Biochemist: The target is a plasmid stabilization protein from Bradyrhizobium, possibly just one domain of it: MILLSRDAVEDVERLRIFLDRANPEAARRALALIWTGIERLQDFPALGMPTEDPDIRQIVLRFGASGYIVRYAILPETGNVLVTRVWHGREARV

The starting design is an 85-residue minibinder: SEEELQRKLEEALEKYSKEELEEFVKRVAKRAERARKEGKISEEEARALISMLKVGLAQGSPRRIAFAVTAGLPEEEIEKILEEL

How does it sit?

Structural biologist: All structures and binding effects here are computed, not measured. The binder's third helix lies against target R28, A32, W35 and E39. Its fourth meets target L4, V12, E13 and R16, and its first reaches target R16 and I17.

Biochemist: What happens with Q to E at binder position 6 and I to F at 41?

Structural biologist: Q6 hydrogen-bonds to target R16, while I41, in a loop, grazes target R28. The modelled interaction gets much weaker. No reliable pose emerges, and neither substitution can be singled out.

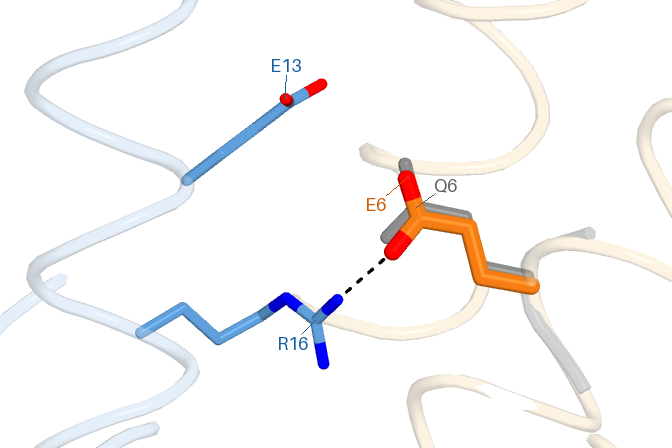
Q to E at position 6, with the old side chain gray, the new one orange, and target E13 and R16 blue. Throughout, dashed lines are the polar contacts of just the one model drawn; the description keeps to bonds found in a majority of the models.

Biochemist: And Q to F at position 59?

Structural biologist: Q59, on the third helix, only brushes target L3. The predicted effect is strongly negative, with no dependable pose. So slight a contact doesn't explain the loss.

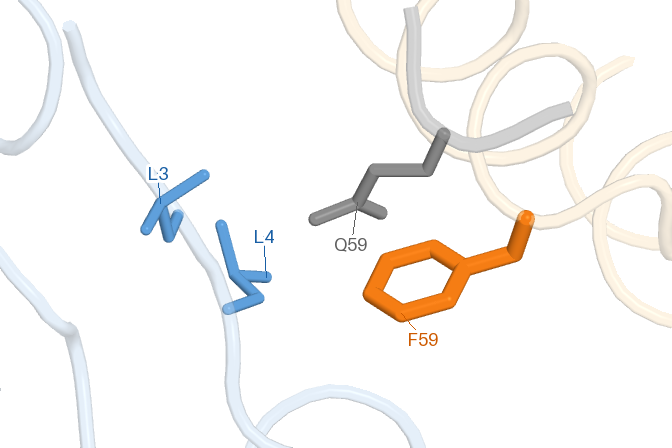
Q to F at position 59, with target L3 and L4.

Biochemist: What about Q to P there?

Structural biologist: Replacing the same glutamine beside target L3 makes the modelled interaction far weaker. The placement is uncertain, but proline lacks a backbone NH and may disturb the helix.

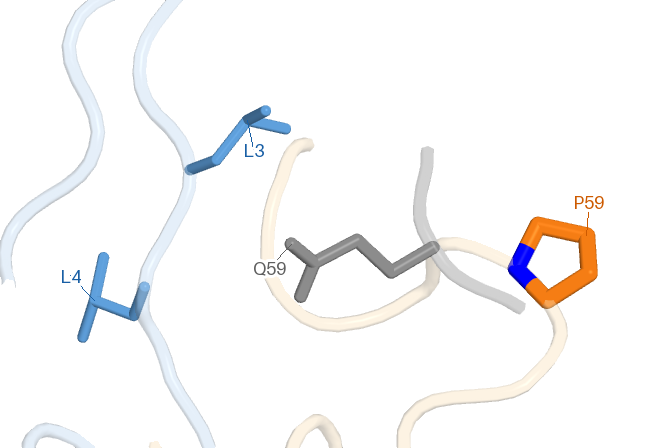
Q to P at position 59, overlaid on the earlier pose, with target L3 and L4.

Biochemist: How does A to V at position 71 fare?

Structural biologist: A71, on the fourth helix, lightly contacts target R16, R28 and L31. The predicted effect is sharply negative, leaving no trustworthy pose. Perhaps this spot favors alanine's small size and helical preference.

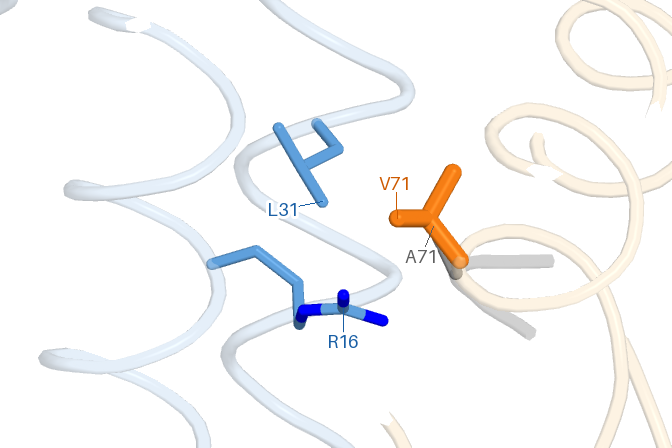
A to V at position 71, with target R16 and L31.

Biochemist: Suppose a mutant combines Q to K at position 59 with A to S at 71.

Structural biologist: Q59 skims target L3, and A71 skims target R16, R28 and L31. The modelled interaction becomes much weaker, and no convincing pose shows which substitution matters.

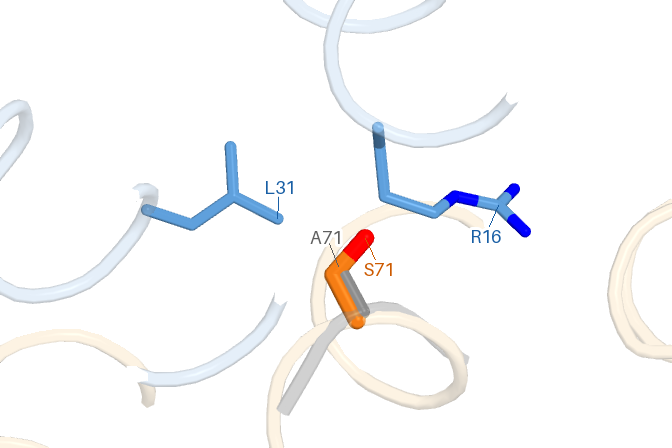
A to S at position 71, with target R16 and L31.

Biochemist: And E to L at position 2 with L to E at 73?

Structural biologist: E2 forms a salt bridge with target R16 but lies near the similarly charged target D20. Loop residue L73 just reaches target R28. The predicted effect is negative and the pose unresolved. Removing the bridge might contribute, as might charging a hydrophobic position.

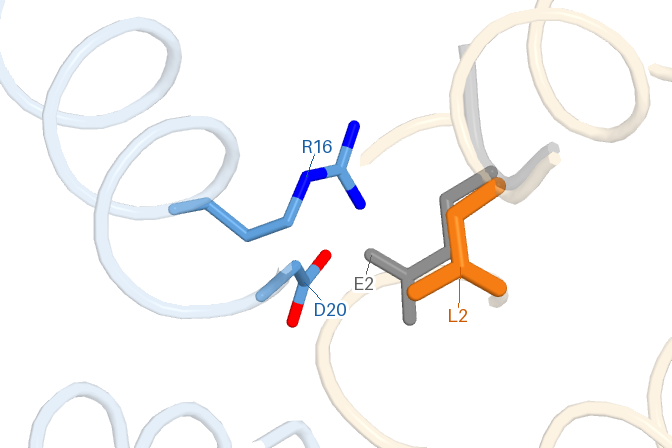
E to L at position 2, with target R16 and D20.

Biochemist: What about Q to E at position 6 with R to K at 47?

Structural biologist: Q6 has its hydrogen bond to target R16, whereas R47 has no consistent partner. The modelled interaction gets weaker. Without a reliable pose, the cause stays open.

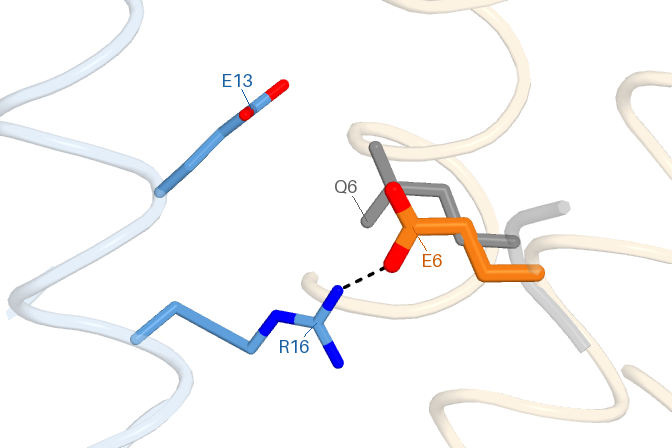
Q to E at position 6, with target E13 and R16.

Biochemist: What does F to M at position 67 do?

Structural biologist: F67, on the fourth helix, rests against target V12, E13 and R16. The predicted effect is strongly negative. The mutant has no settled placement; flexible methionine probably cannot replace the ring's broad packing surface.

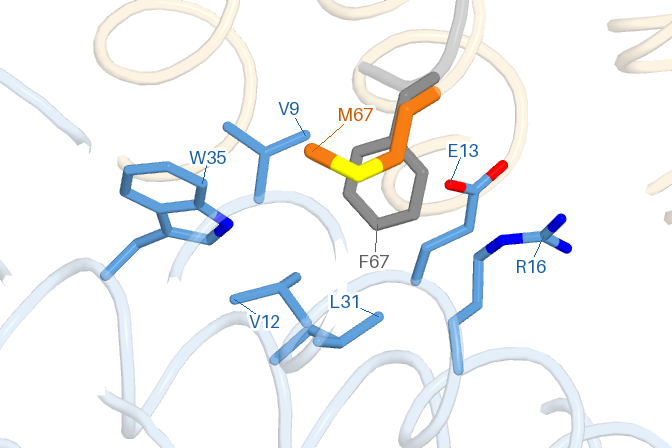
F to M at position 67, with target V9, V12, E13, R16, L31 and W35.

Biochemist: And Q to W at position 6?

Structural biologist: This replaces the glutamine bonded to target R16, and the modelled interaction weakens. Tryptophan lies against target E13, while binder S51 stops packing against target W35. The ring apparently doesn't compensate for the missing amide.

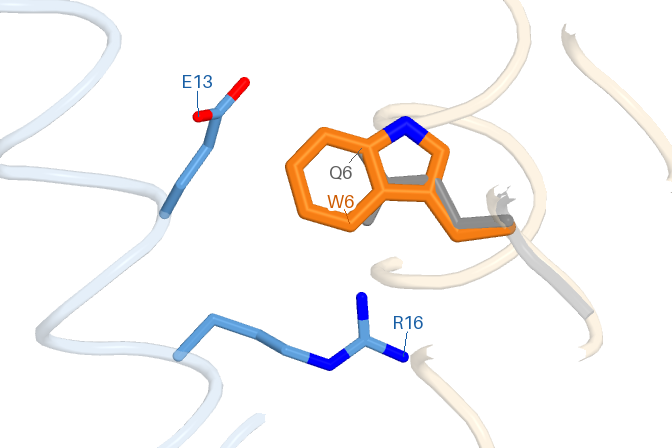
Q to W at position 6, with target E13 and R16.

Biochemist: How about E to R at position 45?

Structural biologist: E45, on the third helix, lies against target R28 and forms a salt bridge with it. The modelled interaction gets far weaker. No pose is dependable, but reversing the charge plausibly turns attraction into repulsion.

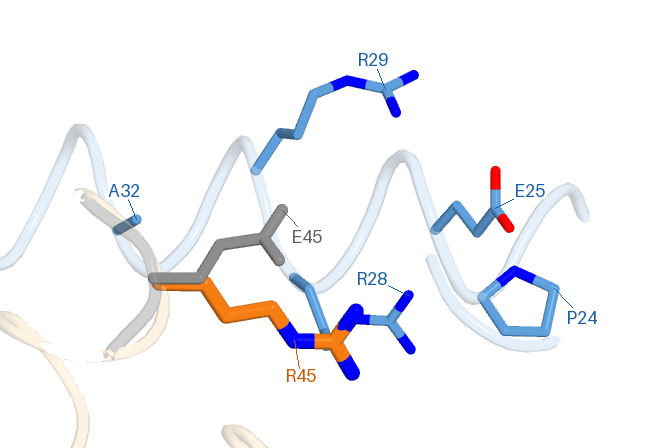
E to R at position 45, overlaid on the earlier pose, with target E25, R28, R29 and A32.

Biochemist: And E to S at position 45 with P to A at 74?

Structural biologist: E45 pairs with target R28, which loop residue P74 grazes. The predicted effect is heavily negative, and the pose uncertain. Losing the salt bridge would fit both mutants at 45, though the proline substitution may contribute.

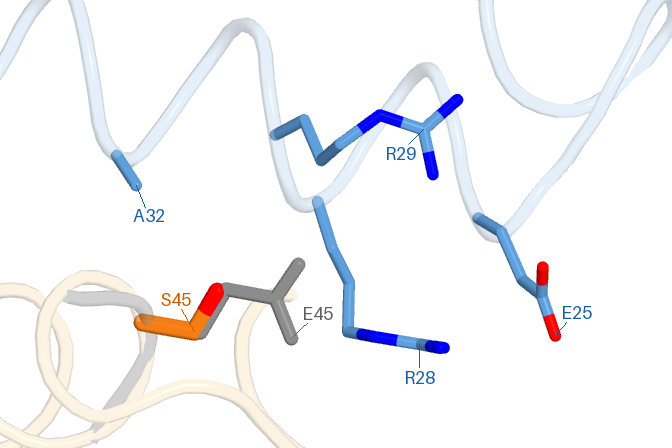
E to S at position 45, overlaid on the earlier pose, with target E25, R28, R29 and A32.

Biochemist: What about R to H at position 64?

Structural biologist: R64, on the fourth helix, hydrogen-bonds to the backbone of target L4. The modelled interaction gets much stronger, so this mutant replaces the starting design as the current lead. Histidine packs against target L4. Binder Q6 gains a hydrogen bond to target E13, and binder R47 gains one to target T36, plus a salt bridge with target E39. A shorter, largely neutral side chain may let the whole binder seat better.

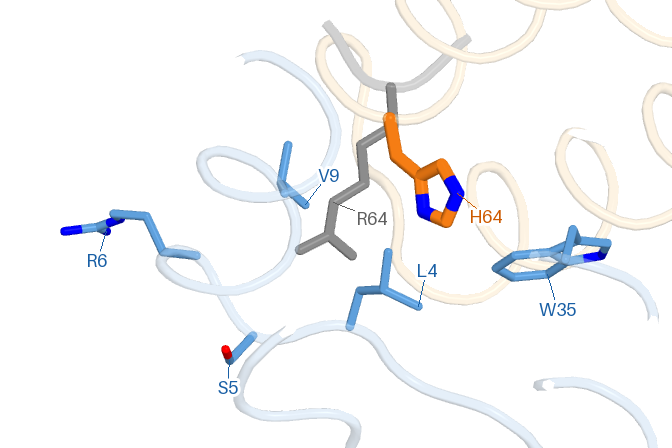
R to H at position 64, with target L4, S5, R6, V9 and W35.

Biochemist: Keeping H64, what does V to I at position 55 do?

Structural biologist: V55, on the third helix, rests on target W35. The predicted effect is strongly negative. Isoleucine also reaches target I2 and L4, but binder R47 and S51 lose their respective hydrogen bonds to target T36 and W35. The extra bulk may displace the helix.

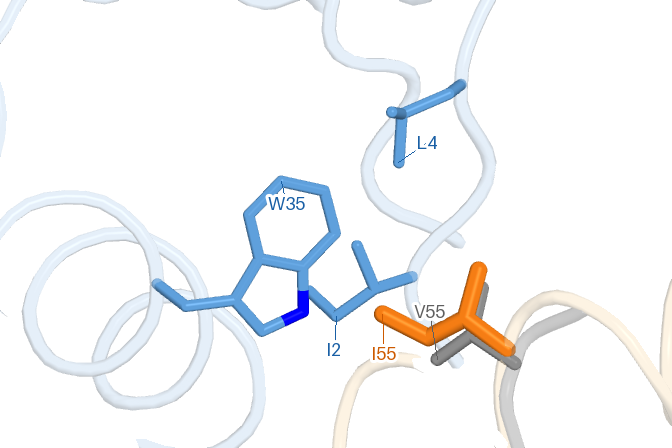
V to I at position 55, with target I2, L4 and W35.

Biochemist: And A to F at position 48 with Q to N at 59?

Structural biologist: In the current lead, A48 sits against target A32 and W35, while Q59 contacts target L3 and hydrogen-bonds to target L4's backbone. The modelled interaction is much weaker. Asparagine keeps that bond and phenylalanine adds target L31, but binder I41, E45 and R47 lose contacts with target R28, R29 and T36, respectively. Crowding is possible, though this pair alone cannot assign blame.

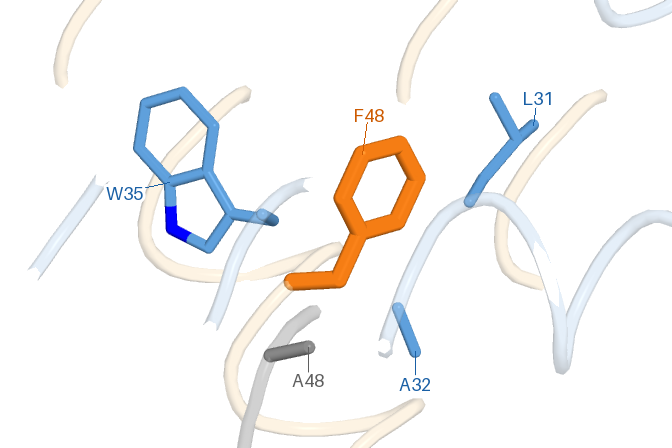
A to F at position 48, with target L31, A32 and W35.

Biochemist: What about A to F at position 48 alone?

Structural biologist: Replacing only that third-helix alanine against target A32 and W35 has a large negative predicted effect. The ring again reaches target L31, but binder I41 and H64 stop packing against target R28 and L4, and binder S51 loses its hydrogen bond to target W35. Phenylalanine seems too large here.

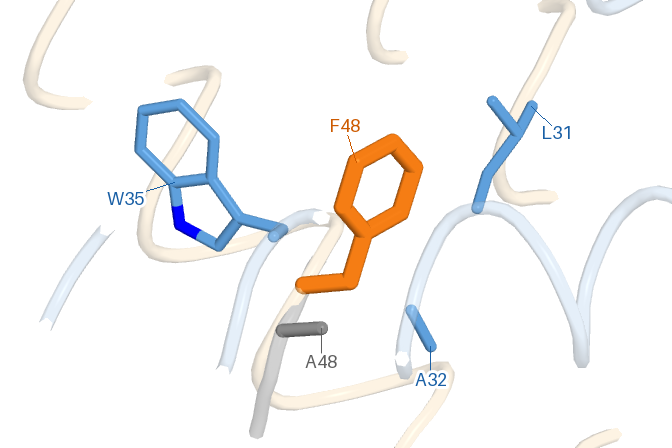
A to F at position 48, with target L31, A32 and W35.

Biochemist: And A to F at position 71?

Structural biologist: A71 still only brushes target R16, R28 and L31. The modelled interaction gets weaker, although phenylalanine packs against target R16, L19, A27 and L31. Those contacts don't explain the decline.

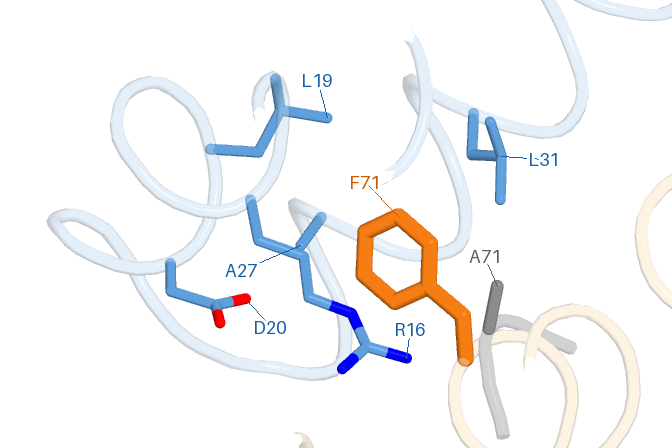
A to F at position 71, with target R16, L19, D20, A27 and L31.

Biochemist: What about E to R at position 2 with H to L at 64?

Structural biologist: In the current lead, E2 sits near the negative charge of target D20, and H64 rests against target L4. The predicted effect is strongly positive, and both substitutions are kept. R2 forms a salt bridge with target D20 and lies along target R16, despite approaching the positive target R28. L64 only grazes target L4 and V9. Binder E3 gains a salt bridge with target R16, and binder K40's backbone hydrogen-bonds to target R28. Better charge matching may help, but neither substitution is tested alone.

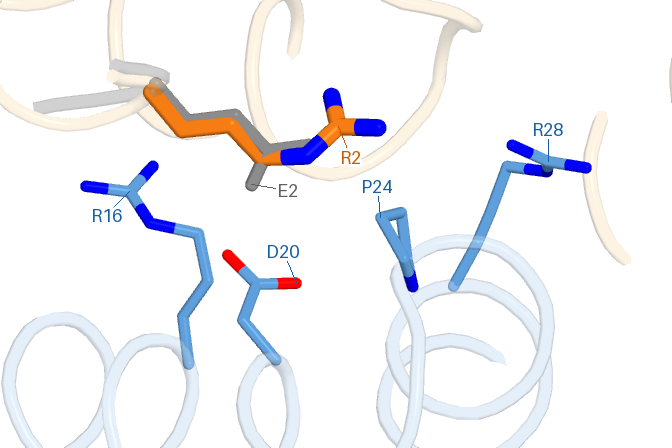
E to R at position 2, with target R16, D20, P24 and R28.

Biochemist: Which design comes out best overall?

Structural biologist: That mutant, with R2 and L64, has a confidently modelled interface and a far stronger predicted interaction than the start: SREELQRKLEEALEKYSKEELEEFVKRVAKRAERARKEGKISEEEARALISMLKVGLAQGSPRLIAFAVTAGLPEEEIEKILEEL

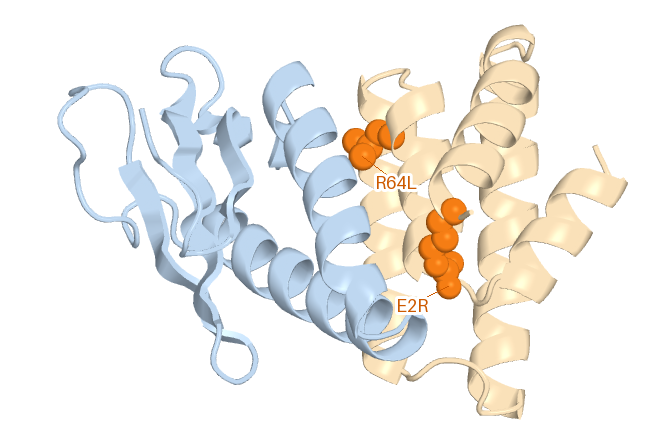
The final complex, with the target pale blue, the binder pale orange, and the substituted side chains R2 and L64 as orange spheres.

Biochemist: So what does this target want from a binder?

Structural biologist: The predictions favor aromatic F67 against target V12, E13 and R16, and compact A48 and V55 alongside M52 against target W35. Around these, they favor acidic E45 facing target R28, basic R47 facing target E39, and hydrogen bonds from Q6 to target E13 and R16, S51 to target W35 and E39, and Q59 to target L4's backbone. At binder position 64, histidine is favored over arginine, and leucine does well when paired with R2 facing target D20.

The predictions disfavor reversing the binder's charge at 45, removing its ring at 67, replacing Q6, Q59 or A71, and adding bulk at 48 or 55, where new local contacts come with losses elsewhere.